# A nanobody against a helical patch of a tetracycline repressor

The nanobody covered a mostly helical patch on tetracycline repressor protein class D from Corynebacterium. Neighboring tyrosine and tryptophan residues formed the middle of this surface, with accessible backbone and positively charged side chains around them. None of these binders was made or assayed, so all structures and binding outcomes are computed predictions.

Target sequence: MQLTREDIITTAVKLLNTYGFADMTMRRIATTLGVVPGALYWHVANKQALIAEIAASFITHLDGASTLELVANLRKILLAHRDGAELVTAALSQADSPTWTHLTEKFAEALRETGADDSARRIAAETLVHLVLGTTVMDQNRAQLEALTKTSTDDDAAQSTSSSNEATLADSSLLQGAEIIIAGVRQFTP

Starting nanobody: EVQLVESGGGLVQPGGSLTLSCAASGFTFSENLMAWYRQAPGKKRELVAGIATDGSTGYMDSVKGRFTISRDNAKNSVYLQMNSLRAEDTAVYYCARVIVSDDDEIRLVDSWGQGTLVTVSS

A model of the two together, with the target as the first chain:
Amino acid sequence: MQLTREDIITTAVKLLNTYGFADMTMRRIATTLGVVPGALYWHVANKQALIAEIAASFITHLDGASTLELVANLRKILLAHRDGAELVTAALSQADSPTWTHLTEKFAEALRETGADDSARRIAAETLVHLVLGTTVMDQNRAQLEALTKTSTDDDAAQSTSSSNEATLADSSLLQGAEIIIAGVRQFTP
Amino acid sequence: EVQLVESGGGLVQPGGSLTLSCAASGFTFSENLMAWYRQAPGKKRELVAGIATDGSTGYMDSVKGRFTISRDNAKNSVYLQMNSLRAEDTAVYYCARVIVSDDDEIRLVDSWGQGTLVTVSS
């Protein structure tokens, strides 16, 4: 079998969406692909490297002309996958993450309009990324806990719609938090 | 006692070919993952190619299409055929026995050979 890095990533994302991040294991990936676990490691050094590649693939699609657009779009990317915020947080926690650097540089560039110096913009960019990740991790965890405690077939369609509307309200609160950070960073002009 | 003995290194011109061999002893060869690593001067040791127990292979991007790893379980040997060699392939090449941790999260090199030098120079 000619196993590719793309096959591994695609399978891992399927398992992520089906079973969640904790159950996206190298053994389960190998079983799904019909190979021994050792075969995966010729293409990725370890699970941490795989997680980093997945997160990089998610972040590649991040766009935004303004800081607030970047905040909203990053949250949308994280919500597109089950446990997406947790996976990305794990990837960005790795030493010298190129994806962390790329992401914070995007936010720092958008913050040039504030007039703040480079150091303040870097710190604000990092703060904004942490805000989006932290709020989204908590929101995804809260939604999963709520689903586990409900025994409702009566409201499944309505609750899906309500969850989308509640995410929109949570996005408004997130954007207000981002605006507080942006306002604060304007005080750090040269 | 695990022993891995590499051979076949040498000096070769760009575009040339070499075959590296590794004779293994002291373990059940057919039940173990085997790999070739290399270390260029001033650089970290890096995986070049690996071969799993089911015959599945993998290669680093820069050697795909030029290098072929194979194993002969009857001879307890692993091979690396290197074609279209380039100056950047200059390194000490190491045979390795590779294990996967019990939780399948980490690939570890359990045992290294002594290494064989490959020099690609015009």
């Amino acid at each position: 079998m000619q196993l590719t890095r793309e096959d591994i990533i695609t399978t891992a994302v399927k398992l992520l969406n089906t079973y969640g991040f904790a159950d996206m294991t190298m053994r389960r990936i190998a079983t799904t692909l019909g190979v021994v676990p050792g075969a995966l490691y010729w293409h990725v050094a370890n699970k941490q490297a795989l997680i980093a590649e997945i997160a990089a693939s998610f972040i590649t699609h991040l766009d935004g002309a303004s800081t607030l657009e970047l905040v909203a779009n990053l949250r949308k990317i994280l919500l597109a996958h089950r446990d997406g915020a947790e996976l990305v947080t794990a990837a960005l926690s790795q030493a010298d993450s190129p994806t962390w650097t790329h992401l914070t540089e995007k936010f720092a560039e958008a913050l040039r309009e504030t007039g703040a110096d480079d150091s303040a913009r870097r710190i604000a960019a990092e703060t904004l990324v942490h805000l989006v990740l932290g709020t989204t991790v908590m929101d995804q965890n809260r939604a999963q806990l709520e689903a586990l405690t409900k025994t409702s077939t009566d409201d499944d369609a309505a609750q899906s719609t309500s969850s989308s509307n509640e995410a929109t309200l949570a996005d408004s609160s997130l954007l207000q938090g981002a605006e507080i950070i942006i306002a604060g960073v304007r005080q750090f002009t040269p | 006692e695990v022993q891995l003995v590499e051979s076949g290194g040498g000096l070769v011109q760009p575009g040339g070919s070499l075959t590296l061999s590794c004779a293994a002893s002291g373990f059940t060869f057919s039940e173990n993952l085997m790999a070739w690593y290399r270390q260029a001067p001033g650089k970290k040791r890096e995986l070049v190619a690996g071969i799993a127990t089911d015959g599945s292979t993998g290669y680093m991007d820069s050697v795909k299409g030029r290098f072929t790893i194979s194993r002969d379980n009857a001879k307890n040997s692993v091979y690396l055929q290197m074609n279209s060699l380039r100056a950047e392939d200059t390194a000490v090449y190491y045979c390795a026995r590779v294990i996967v941790s019990d939780d399948d999260e980490i690939r570890l090199v359990d045992s290294w050979g002594q290494g064989t030098l490959v020099t690609v120079s015009s």

Residues are numbered sequentially along each chain, without an antibody numbering scheme.

## CDR2 and the surface around the target's W42

The first variant carried D54L in CDR2, the second of the binder's three variable loops. D54 had rested against the target's V36 and hydrogen-bonded to its backbone. The predicted effect on binding was unfavorable. The variant could not be placed reliably on the target, but leucine cannot make that hydrogen bond, which may have mattered.

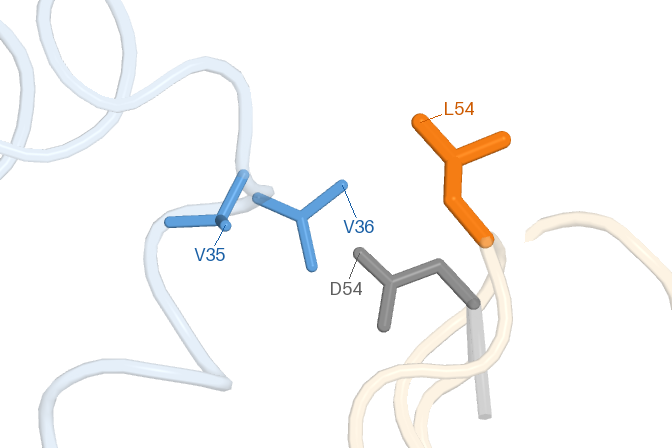
D54L beside the target's V35 and V36, with the old side chain in gray, the new one in orange and target residues in blue. Here and below, any dashes link polar atoms that lie close in one sampled model; the text goes by what most predictions agree on, which may be fewer bonds.

G58K put a lysine where a CDR2 glycine had grazed the target's W42 and H43. With it, the binder was expected to bind less tightly. Its position on the target was uncertain; a long, charged side chain may have been hard to accommodate beside those rings.

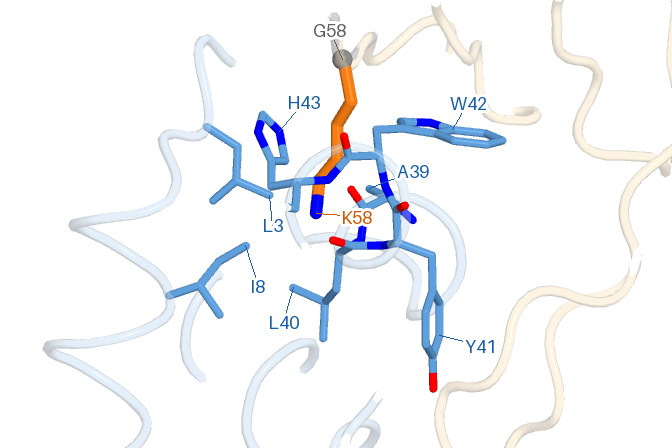
G58K overlaid on the earlier design's pose, with target residues including W42 and H43.

The next variant paired T53V in CDR2 with R107W in CDR3. T53 had only brushed the target's V36, whereas R107 had lain against the target's Y41, W42 and A45 and hydrogen-bonded to the Y41 backbone. Carrying both substitutions, the binder was predicted to bind worse than the starting design. No dependable structure emerged. Replacing the well-connected arginine seemed the likelier cause, but the two effects could not be separated.

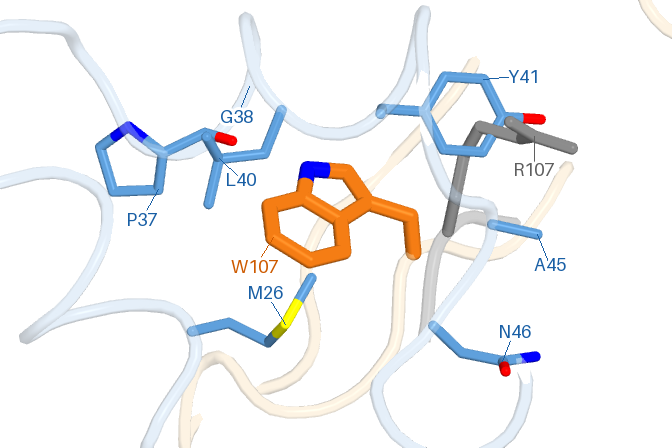
R107W among target residues including G38, Y41 and A45.

G50W introduced the largest side chain at a CDR2 glycine that had made only slight contact with the target's W42. Its computed effect on binding was unfavorable. The binding geometry was unresolved, although crowding was plausible, since the binder's L33, A35, L47 and V98 already surrounded W42.

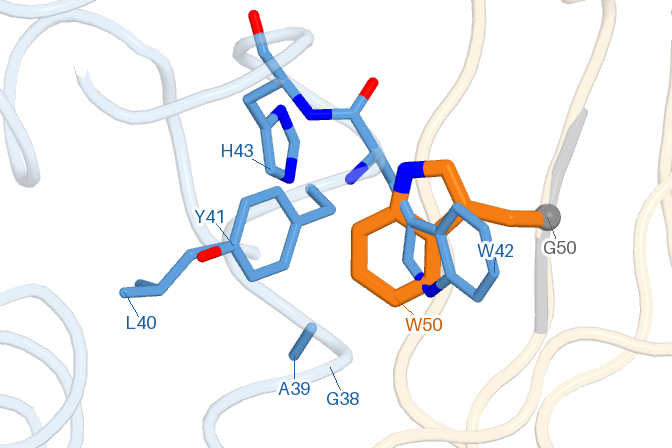
G50W overlaid on the earlier design's pose, with target residues G38 through H43.

G50F placed a smaller aromatic ring at the same glycine beside the target's W42. With phenylalanine, the binder was again expected to bind less tightly. This model was also too uncertain to show contacts, and even a single ring may have been too bulky.

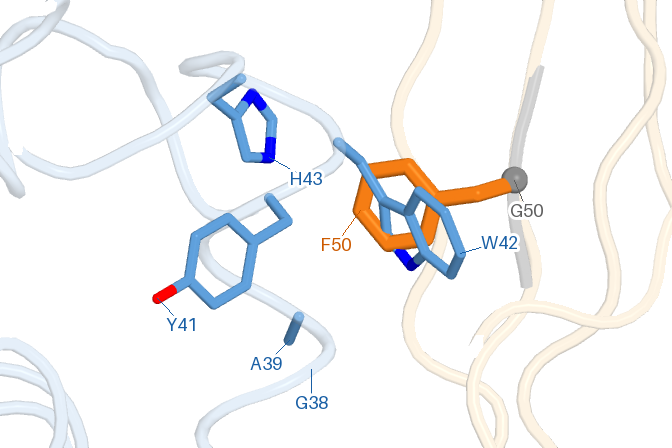
G50F overlaid on the earlier design's pose, near the target's Y41, W42 and H43.

G50L replaced that glycine with a branched, nonaromatic side chain. Carrying it, the binder was predicted to bind worse than the starting design, which remained the best design so far. Again there was no trustworthy placement. Together, the three substitutions suggested that glycine was useful for the room it left around the target's W42.

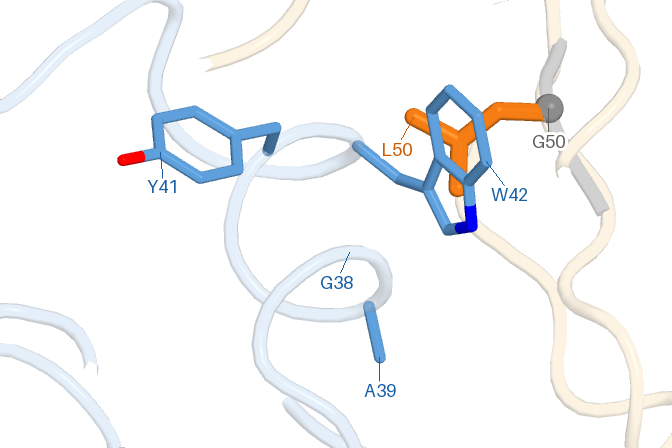
G50L overlaid on the earlier design's pose, with the target's G38, A39, Y41 and W42.

## CDR3 beside the target's R27 and K47

D104A shortened a CDR3 aspartate that had made no consistent contact with the target. The predicted effect on binding was favorable, and A104 was carried forward. The alanine nestled against the target's R27 and P37, while its backbone hydrogen-bonded to the target's Y41. A small, neutral side chain probably let the loop settle closer without the cost of stripping water from a charge.

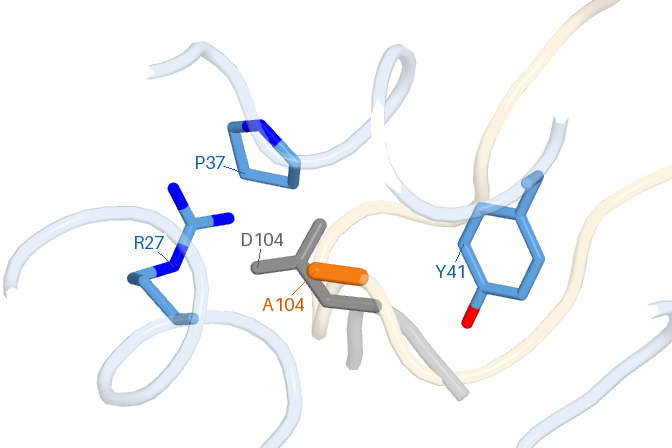
D104A with the target's R27, P37 and Y41.

A52S in CDR2 came together with E105Y in CDR3. A52 had touched the target's A39. In the design containing A104, E105 had lain against the target's M26, hydrogen-bonded to its backbone and formed a salt bridge with K47, while its own backbone bonded to Y41. With both substitutions, the binder was expected to bind far less tightly.

S52 hydrogen-bonded to the target's W42, and Y105 merely leaned on K47. Among other shifts, the binder's S56 lost its backbone hydrogen bond to W42, and A104 left the target's R27. Losing the glutamate's polar contacts was a likely cause, although A52S may have contributed.

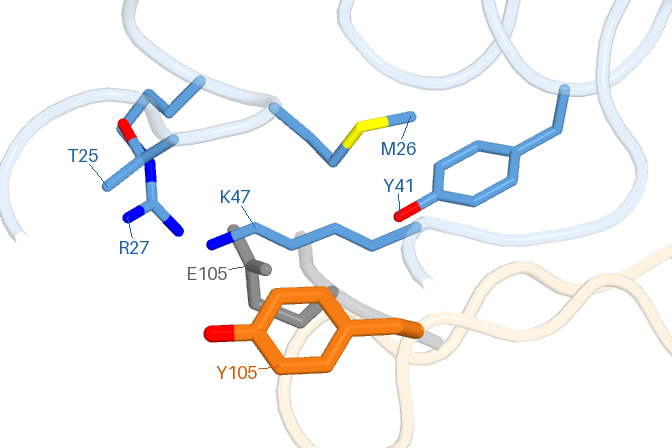
E105Y with target residues including M26, Y41 and K47.

E105D alone kept the charge of that glutamate, which had reached the target's M26 and K47, but shortened it by one carbon. Carrying it, the binder was predicted to bind far worse than the best design so far. D105 retained only the backbone hydrogen bond to the target's Y41. The position apparently needed reach as well as charge.

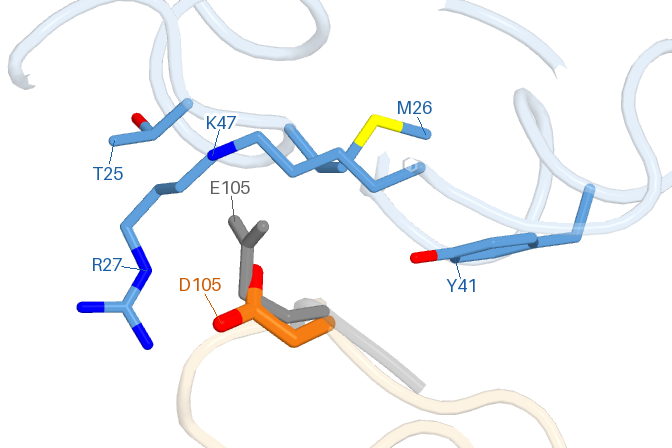
E105D with the target's T25, M26, R27, Y41 and K47.

## CDR2 beside the target's V36 and H43

D54T put threonine in place of the aspartate that had touched the target's V36 and bonded to its backbone. The computed effect on binding was strongly unfavorable. No reliable structure was available to explain it. Since neither leucine nor polar threonine served here, aspartate's particular shape or charge probably mattered.

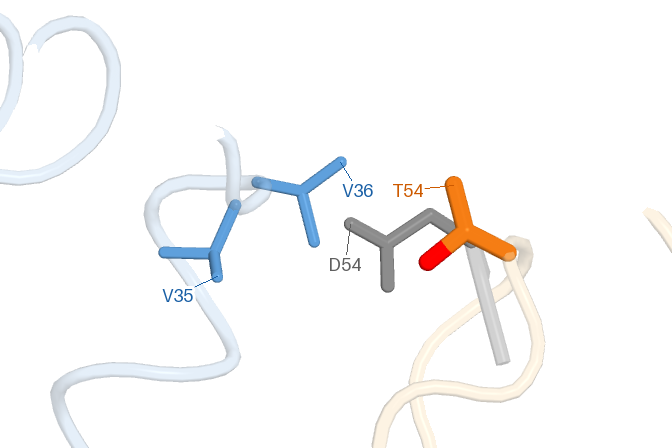
D54T beside the target's V35 and V36.

G58Y added a ring at the glycine that had skimmed the target's W42 and H43. With it, the binder was expected to bind about as tightly, and the substitution was not kept. Y58 packed against both residues and CDR3 gained contacts, but the binder's A52, D54 and S56 lost interactions with the target's A39, V36 and W42, respectively. Gains and losses may have cancelled. Tolerance of tyrosine also suggested that size alone did not explain the lysine result.

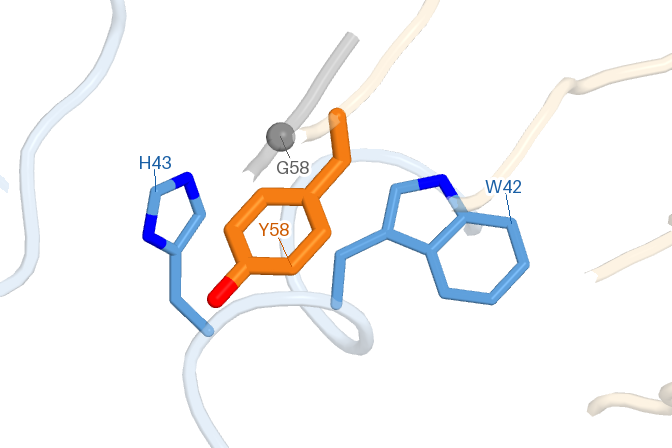
G58Y with the target's W42 and H43.

## CDR3 along the target's Y41

The next variant combined E31D in CDR1 with I106Q in CDR3. E31 had made no lasting target contact, and I106 had scarcely reached the target's Y41. Carrying both, the binder was predicted to bind better than the best design so far, and both were kept.

D31 still lacked a stable contact, while Q106 rested against the target's N46. The binder's E105 and R107 gained backbone-to-backbone hydrogen bonds with the target's K47 and A45, and R107 also packed against W42. The same CDR2 interactions lost with G58Y disappeared, so D54's hydrogen bond was probably not its whole value. Glutamine may have suited the polar N46, but neither substitution was tried alone.

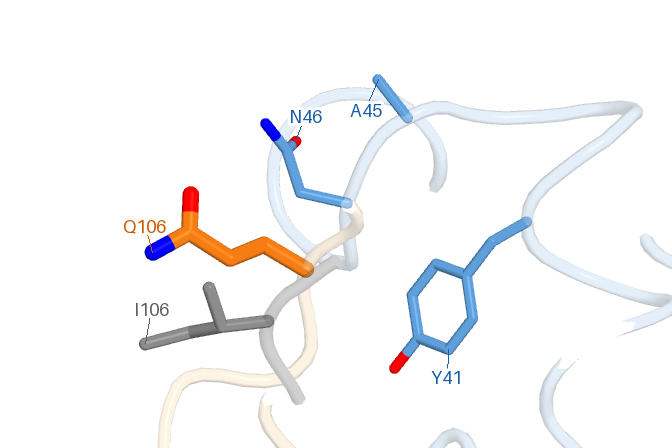
I106Q with the target's Y41, A45 and N46.

R107N shortened the arginine that had spanned the target's Y41, W42 and A45 and bonded to the backbones of Y41 and A45. Its predicted effect on binding was favorable, and N107 was carried forward. The asparagine hydrogen-bonded to the backbone of the target's G38 and fitted against G38 and Y41. The CDR2 interactions returned, although the binder's V100 left Y41 and E105 left the target's M26. A compact amide may have allowed both loops to sit well at once.

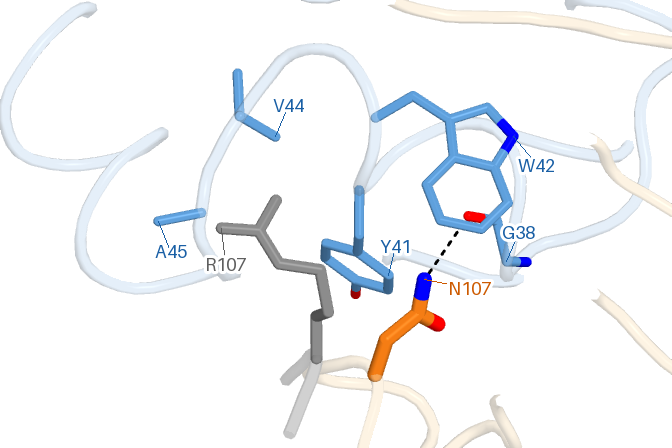
R107N with the target's G38, Y41, W42, V44 and A45.

I51T in CDR2 was then paired with N107S. I51 had lightly touched the target's W42, while N107 had engaged G38 and Y41. With this pair, the binder was expected to bind far less tightly. T51 remained peripheral, and S107 kept contact with Y41 but lost G38. Despite some gains elsewhere, backbone hydrogen bonds from the binder's S56 and E105 to the target's W42 and K47 also disappeared. Serine was perhaps too short, although I51T could also have disturbed CDR2.

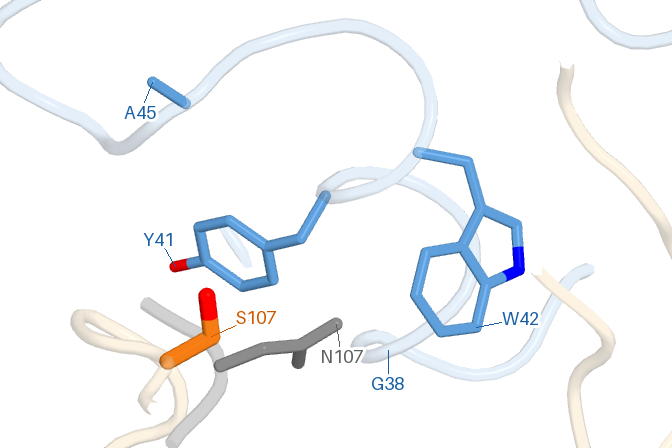
N107S with the target's G38, Y41, W42 and A45.

Q106P replaced a glutamine that by then only grazed the target's Y41, A45 and N46. Carrying proline, the binder was predicted to bind far worse than the best design so far. The complex could not be modelled with confidence. Proline restricts the backbone and may have displaced its neighbors, E105 and N107.

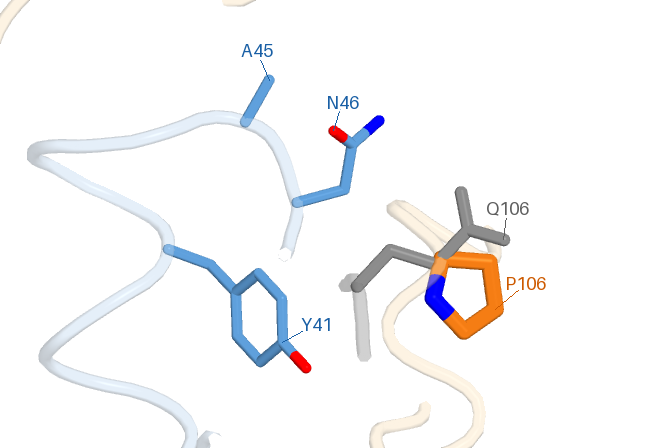
Q106P with the target's Y41, A45 and N46.

Another variant combined E105D with N107R. E105 had formed the salt bridge to the target's K47, and N107 the hydrogen bond to G38. The computed effect on binding was strongly unfavorable. D105 kept its backbone bonds and still touched K47, but lost the salt bridge. R107 bonded to the backbone of the target's Y41 and gave up G38. Both losses probably contributed, in agreement with the earlier single substitutions.

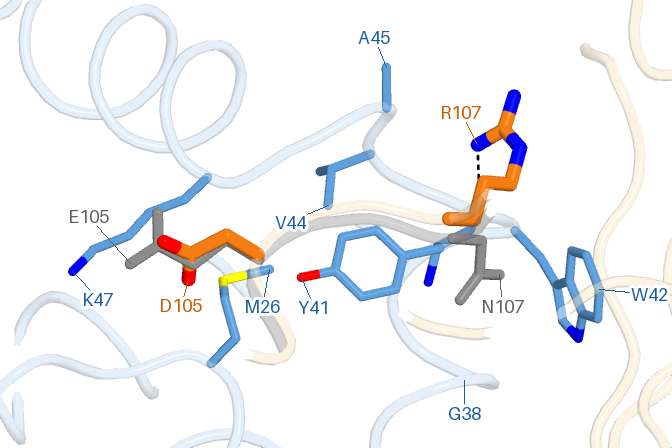
E105D and N107R with target residues including G38, Y41 and K47.

## The whole interface

The best design overall carried E31D, D104A, I106Q and R107N. It was predicted to bind far better than the starting nanobody, and its interface was modelled with confidence.

Final sequence: EVQLVESGGGLVQPGGSLTLSCAASGFTFSDNLMAWYRQAPGKKRELVAGIATDGSTGYMDSVKGRFTISRDNAKNSVYLQMNSLRAEDTAVYYCARVIVSDDAEQNLVDSWGQGTLVTVSS

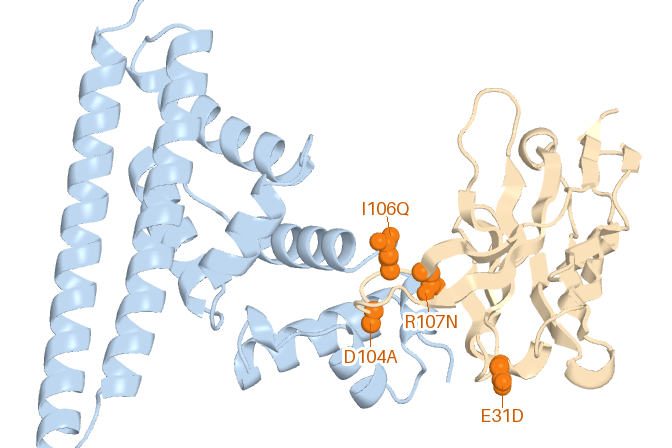
The final complex, with the target in pale blue, the binder in pale orange and side chains that differ from the start as orange spheres.

The predictions favored a binder that surrounded the target's W42 with the hydrophobic L33, A35, L47 and V98 and kept glycine at position 50. Elsewhere in CDR2, they favored aspartate at 54 beside the target's V36 and accepted glycine or tyrosine at 58. In CDR3, they favored a small, neutral alanine at 104 against the target's R27, a glutamate at 105 long enough to pair with K47, and an asparagine at 107 bonded to the G38 backbone. Glutamine at 106 was favored together with aspartate at 31.

The predictions argued against bulk at binder position 50, leucine or threonine at 54, lysine at 58, a shorter acid at 105 and proline at 106.